Biochemist: A phenylalanine on a target loop, next to a pair of acidic residues, stands out at this site. The target is a DUF35 domain-containing protein from an unclassified Novosphingobium: MMYVSAVTPFAHKSESADVTVTDGQYHCRAFSYPCHAVEGEVVTEPLQLFDEAICLMFEDAEPRIESTGDVGFRHFGVAKVLDVENDLLSVGELIFQVGELPRGLAVGDAVEFECVRIDLR

The starting binder is a nanobody, numbered sequentially rather than by an antibody scheme: QVQLVESGGGLVQAGGSLKVSCAASGRSFRKYTLAWFRQAPGKEREFVSGISILGRTAYADSVKGRFTISRDNTKNTVSLQMDSLKPEDTAVYYCAASQTFYPYYFEESDFAYWGQGTQVTVSS

This is the structural model for those sequences.
């Protein structure tokens, strides 16, 4: 299960926030606006990849997700195809929805991915 | 969606080095897997090197250790540094791009966009 481990408003009184979501093994930074997230909250809906690129891996690889540092929301890594009908990827128990998966992918396929940011709705 | 233009070809002596580059125009360069293919006279076009959206590289056995592919998503370029050149490396070198799906191998049919090629000639 994935849950909120930190909430950092971008500025004092800001309705937008940098939200850390984790499954205990992996984590990511998500943009949230308007942010209603509370630390410790279970996230029950997939996170959204924004402006993503997805590419089938040449070989199997261990899942991973990395960000571009403290000020960036760009993420990249290796995910598994979780659901081709609903366009879902997973990194551990972190679940991501994309706009549209490339044709020809099957559940369990490893993909490289990159996105401009991750959104928590 | 992407237009590709190669440059940097020329004549070089065996054992020498040459760098070919490919400039891309169009949107979303970062979303493409990129590759170099080459075609010698009388032969089929063959895979040389490829680079994924996250920079993982692959090389044909004949060029491993001598050629280095790189990409620069800020300049929309992919380059091939060719060292220790041999006469059998003589060919037209083509830049290619694919957006959505790459099988385990870099097959020519997986690439939708192609440049016009640049001639590399290695003299003995």
């Amino acid at each position: 299960m994935m849950y909120v481990s930190a909430v950092t408003p971008f500025a004092h009184k800001s309705e937008s926030a940098d939200v850390t979501v984790t499954d205990g093994q992996y984590h990511c930074r998500a943009f949230s606006y308007p942010c209603h997230a509370v630390e410790g909250e279970v996230v029950t809906e997939p996170l959204q990849l924004f402006d993503e690129a997805i590419c089938l891996m040449f070989e199997d690889a261990e899942p991973r997700i990395e960000s571009t540092g403290d000020v960036g929301f760009r993420h990249f890594g290796v995910a598994k195809v979780l659901d081709v009908e609903n366009d879902l990827l997973s990194v551990g128990e972190l679940i991501f929805q994309v706009g549209e998966l490339p044709r020809g992918l099957a559940v369990g396929d490893a993909v490289e991915f990159e996105c401009v940011r991750i959104d928590l709705r | 969606q992407v237009q590709l233009v190669e440059s940097g070809g020329g004549l070089v002596q065996a054992g020498g080095s040459l760098k070919v580059s490919c400039a891309a125009s169009g949107r979303s360069f970062r979303k493409y897997t990129l590759a170099w293919f080459r075609q010698a006279p009388g032969k089929e076009r063959e895979f040389v090197s490829g680079i994924s959206i996250l920079g993982r590289t692959a090389y044909a056995d004949s060029v491993k250790g001598r050629f280095t592919i790189s990409r620069d998503n800020t300049k929309n370029t992919v380059s091939l540094q060719m060292d220790s050149l041999k006469p059998e490396d003589t060919a037209v070198y083509y830049c290619a791009a694919s957006q959505t799906f790459y099988p385990y191998y870099f097959e020519e049919s997986d690439f939708a966009y192609w440049g016009q090629g640049t001639q590399v000639t290695v003299s003995s």

How do they meet?

Structural biologist: Every structure and outcome here is a computed prediction, not a measurement. That phenylalanine, target Phe58, lies against Tyr102 of the binder's CDR3. In CDR2, Ile53 and Leu54 rest on the target's strands, while CDR1's Arg30 and Lys31 form salt bridges with target Asp51.

Biochemist: The first design makes Y104D and F106L in CDR3. What happens?

Structural biologist: Neither original ring touches the target steadily. The pair is predicted to be harmful, so the start remains the current lead. The replacements make no lasting contact either, leaving the loss unexplained.

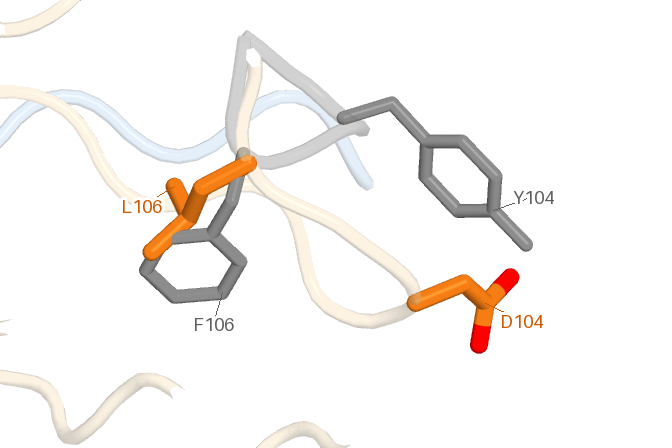
Y104D and F106L, with old side chains gray and new ones orange; target residues, blue in other close-ups, are too distant to appear. These views use one predicted model apiece and draw its polar contacts as dashes; a bond that most other predictions lack is treated as absent in the text.

Biochemist: What about Y102R with Y104S?

Structural biologist: Tyr102 leans on target Phe58, and Tyr104 has no steady partner. This combination is predicted to be helpful and becomes the current lead. Arg102 still meets that ring, Ser104 stays free, and binder Phe101 gains a backbone hydrogen bond to target Phe58. The loop may sit better, though neither mutation can be credited alone.

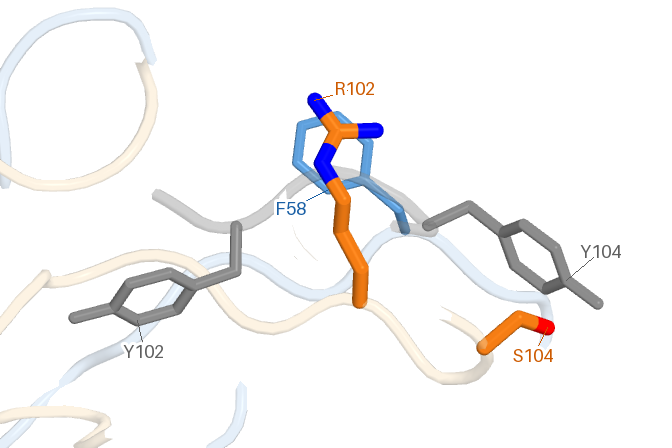
Y102R and Y104S, shown with target Phe58.

Biochemist: And T100I with F101W, in the same loop?

Structural biologist: Thr100 touches target Phe58, while Phe101 pairs its backbone with target Leu56 and Phe58. The mutations are predicted to be helpful, and both carry forward. Trp101 keeps the pairing, Ile100 also reaches target Leu56, and binder Arg56 gains a salt bridge to target Glu112. Either new side chain could be improving the loop's fit.

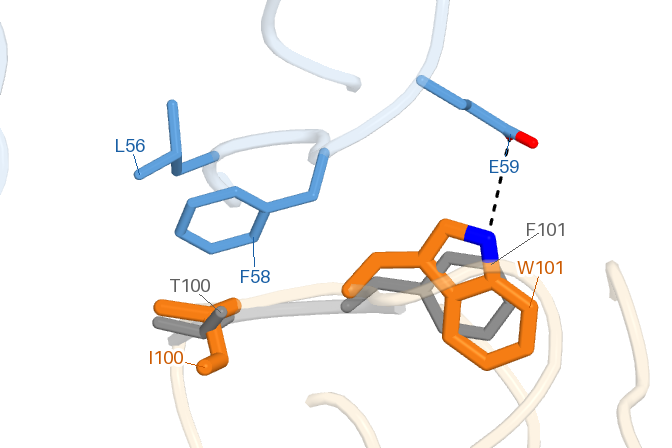
T100I and F101W beside target Leu56, Phe58 and Glu59.

Biochemist: How do S52G and I53N fare in CDR2?

Structural biologist: Ser52 hydrogen-bonds to target Glu112, and Ile53 nestles among target Ala53, Cys55, Glu112 and Phe113. Changing both is predicted to be very harmful. The binder can no longer be placed reliably. Glycine removes the hydroxyl, and asparagine probably suits that largely nonpolar patch poorly.

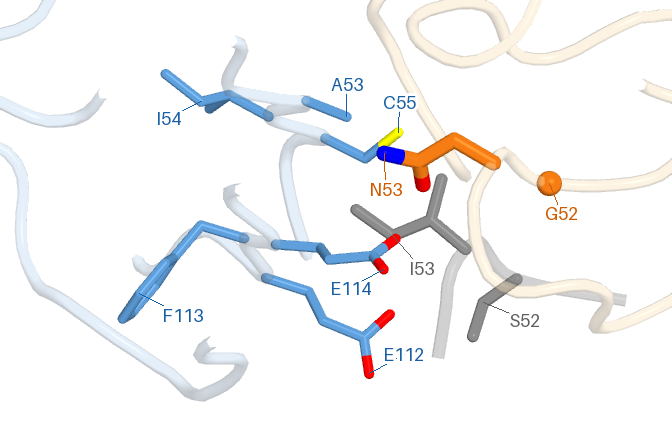
S52G and I53N with target Ala53, Cys55, Glu112 and Phe113.

Biochemist: What does Q99V do alone?

Structural biologist: Gln99, in CDR3, bonds backbone to backbone with target Leu56 and rests against target Pro102. Valine is predicted to be harmful. The hydrogen bond survives but the proline contact goes, suggesting that the shorter side chain lacks the reach.

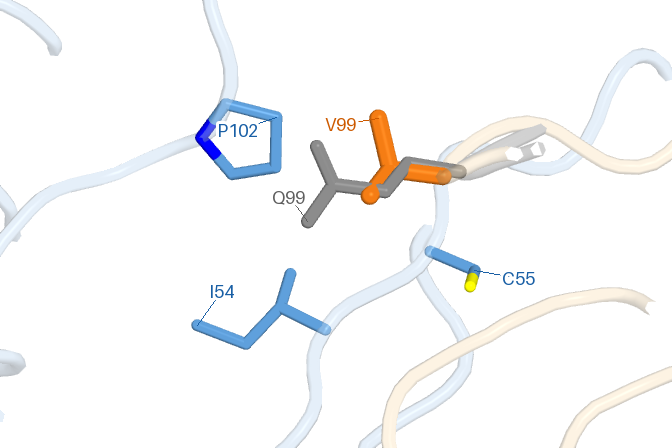
Q99V near target Ile54, Cys55 and Pro102.

Biochemist: Suppose the current lead takes I53K and R102F.

Structural biologist: Ile53 covers the patch around target Cys55 and Phe113, and Arg102 lies on target Phe58. Together these mutations are predicted to be very harmful, with no trustworthy arrangement of the complex emerging. Burying lysine's charge is a plausible cause, but losing the arginine may also matter.

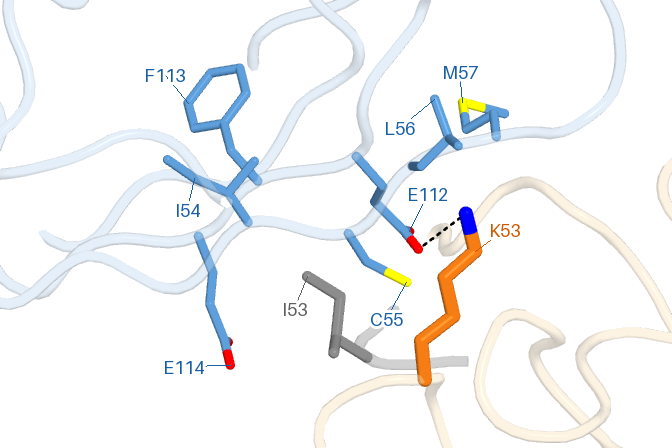
I53K among target residues including Cys55, Glu112 and Phe113.

Biochemist: And L54R with R102K?

Structural biologist: Leu54 sits against target Phe76, Gly77 and Glu112, and Arg102 against target Phe58. This pair is also predicted to be very harmful. Lys102 holds its contact, but Arg54 loses target Gly77, and hydrogen bonds from binder Lys31 and Ser52 disappear. A long, charged side chain may fit leucine's space badly and displace its neighbours.

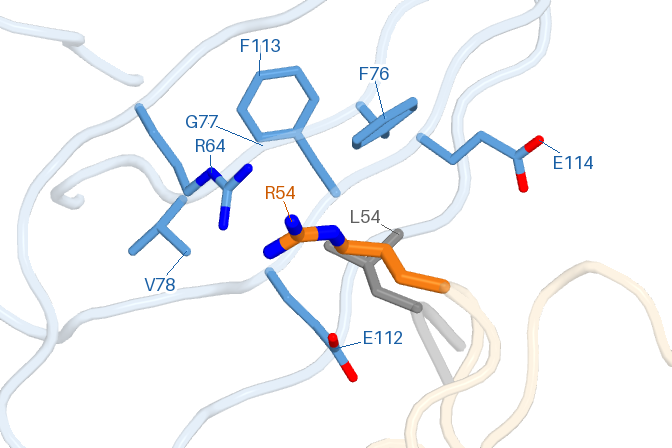
L54R with target Arg64, Phe76, Gly77 and Glu112.

Biochemist: What comes of T33L in CDR1 plus P103G in CDR3?

Structural biologist: Thr33 only grazes target Cys55, while Pro103 contacts target Glu59. The change is predicted to be harmful. Leu33 does settle onto the cysteine, but Gly103 merely brushes target Phe58, and binder Ile100 leaves that ring. Giving up proline's rigidity may cost more than the added packing returns.

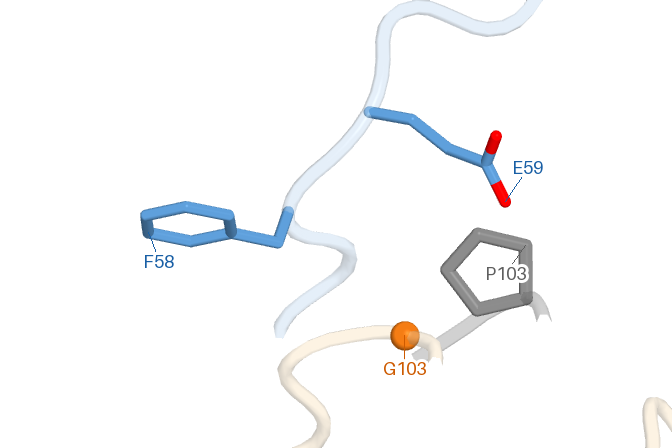
P103G beside target Phe58 and Glu59.

Biochemist: How about K31S and L54T?

Structural biologist: Lys31 pairs with target Asp51, hydrogen-bonds to the backbone of target Glu52 and touches target Ala53. Leu54 covers target Phe76, Gly77 and Glu112. Replacing them is predicted to be harmful. Ser31 hardly reaches the target, and Thr54 keeps only the glutamate, now hydrogen-bonding to it. That probably cannot repay the lost salt bridge and nonpolar contact, and binder Gln99 loses its backbone bond too.

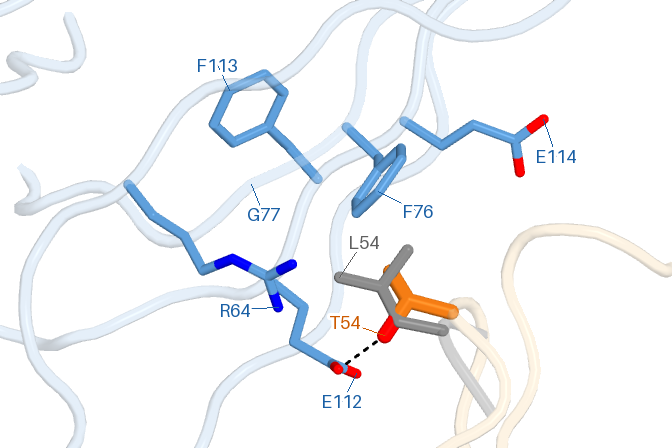
L54T with target Phe76, Gly77 and Glu112.

Biochemist: And if L54P accompanies R102K?

Structural biologist: Leu54 again starts on the surface around target Phe76, and Arg102 on target Phe58. The mutations are predicted to be very harmful. The binder's position becomes too uncertain to read contacts, though proline might distort CDR2. Both designs containing Lys102 also replace Leu54, so the lysine's share is unknown.

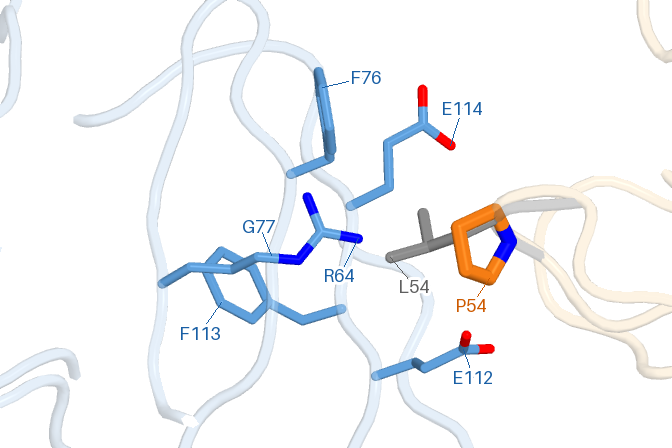
L54P laid onto the current lead's pose, with target Phe76, Gly77 and Glu112.

Biochemist: What happens with Q99W and I100F?

Structural biologist: Gln99 meets target Leu56 and Pro102, and Ile100 lies against target Leu56 and Phe58. The aromatic pair is predicted to be very harmful. No dependable binding geometry results, perhaps because adjacent large rings crowd a stretch where the backbones approach closely.

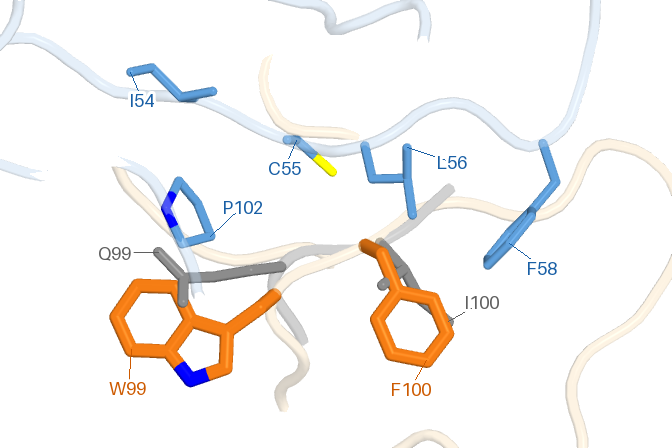
Q99W and I100F near target Leu56, Phe58 and Pro102.

Biochemist: What about R56N with F111M?

Structural biologist: Arg56, in CDR2, forms salt bridges with target Glu59 and Glu112 but sits near target Arg64, another positive charge. Phe111, in CDR3, has no steady target contact. The pair is predicted to be helpful and joins the current lead. Asn56 hydrogen-bonds to target Glu112, which binder Trp101 now touches, while Met111 stays off the interface. Relief from repulsion may outweigh the lost salt bridges, although methionine could contribute indirectly.

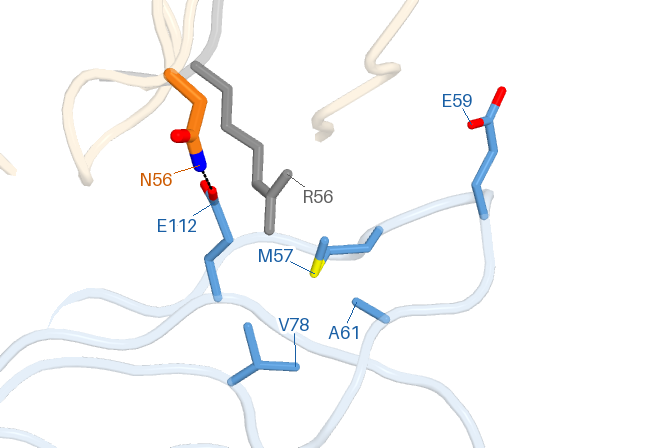
R56N with target Met57, Glu59 and Glu112.

Biochemist: From there, what do I53V and I100F do?

Structural biologist: Ile53 contacts target Ala53, Ile54, Cys55, Glu112 and Phe113, and Ile100 touches target Phe58. This combination is predicted to be very harmful, leaving the binder without a convincing placement. Valine may underfill its patch, or phenylalanine may be too bulky, as suspected in the other design containing it.

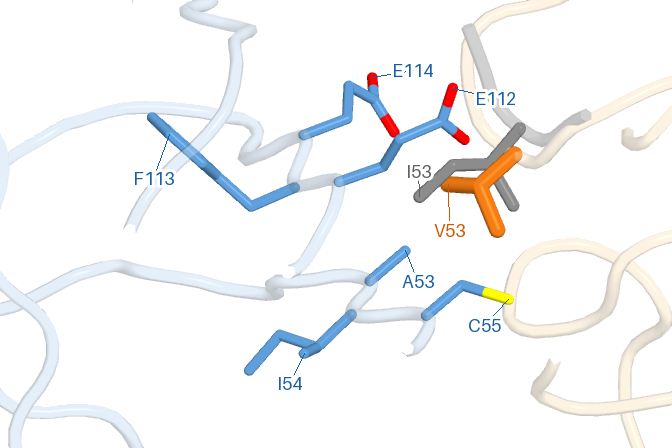
I53V among target Ala53, Cys55, Glu112 and Phe113.

Biochemist: And I100A by itself?

Structural biologist: Ile100 rests on target Phe58. Trimming it is predicted to be helpful, so alanine enters the current lead. Ala100 touches target Gly104 instead, and binder Trp101 gives up its backbone bonds and its contact with target Glu112. Meanwhile, binder Thr33 and Ser52 close onto target Phe58, and binder Ile53 gains a backbone hydrogen bond with target Glu112. The small side chain seems to let the interface resettle around the ring.

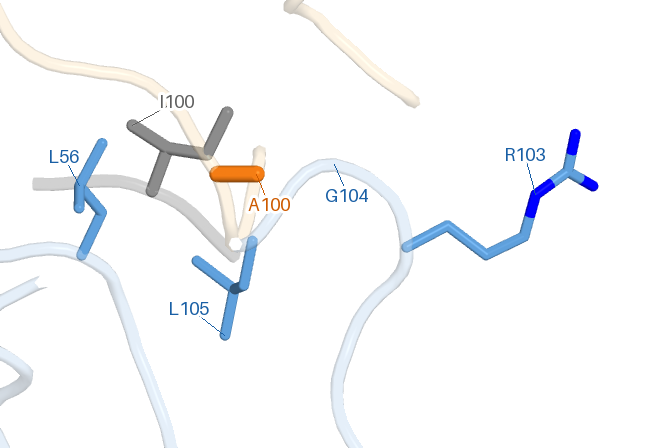
I100A with target Leu56, Arg103, Gly104 and Leu105.

Biochemist: What does W101F do, restoring the original residue?

Structural biologist: Trp101 now lies against target Phe58. Reverting it is predicted to be very harmful. Phe101 recovers a backbone bond to target Leu56, but the contacts just gained by binder Thr33, Ser52 and Ile53 vanish. With Ala100 present, the larger ring appears to support the rearranged interface.

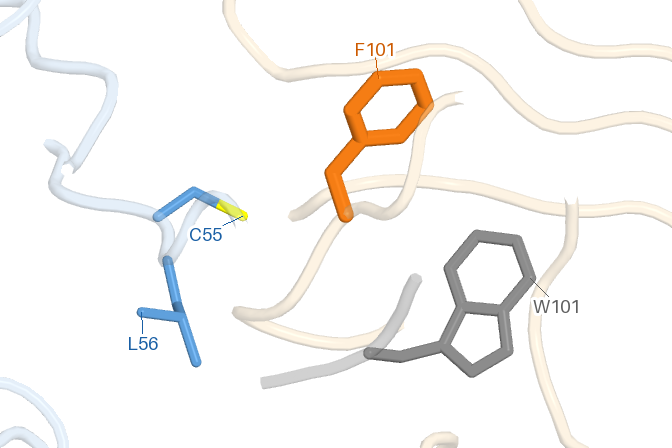
W101F beside target Cys55 and Leu56.

Biochemist: Which design comes out best overall?

Structural biologist: The one produced by I100A, which differs from the start by R56N, T100A, F101W, Y102R, Y104S and F111M. It is predicted to be far better than the start, with a confidently modelled interface: QVQLVESGGGLVQAGGSLKVSCAASGRSFRKYTLAWFRQAPGKEREFVSGISILGNTAYADSVKGRFTISRDNTKNTVSLQMDSLKPEDTAVYYCAASQAWRPSYFEESDMAYWGQGTQVTVSS

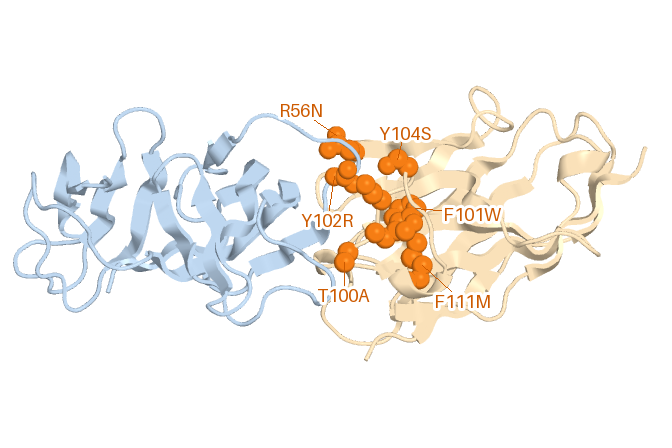
The whole final complex, with the target pale blue, the binder pale orange and side chains that differ from the start as orange spheres.

Biochemist: So what does this target want from a binder?

Structural biologist: The predictions favor surrounding target Phe58, here with binder Thr33, Ser52, Ala58, Trp101, Arg102 and Pro103. Single mutations support glutamine over valine at binder position 99, a small side chain at 100 and tryptophan at 101. Binder Arg102 also bonds to the backbone of target Met57 and pairs with target Asp60, though its effect is never isolated.

On the strands, the favored binder keeps aliphatic Ile53 and Leu54, offers neutral hydrogen-bonding Ser52 and Asn56 to target Glu112, and sets positive Arg30 and Lys31 against target Asp51. The predictions discourage polar or charged residues at binder positions 53 and 54, proline at 54, bulky rings at 99 and 100, and glycine at 103, although those cautions all rest on paired mutations.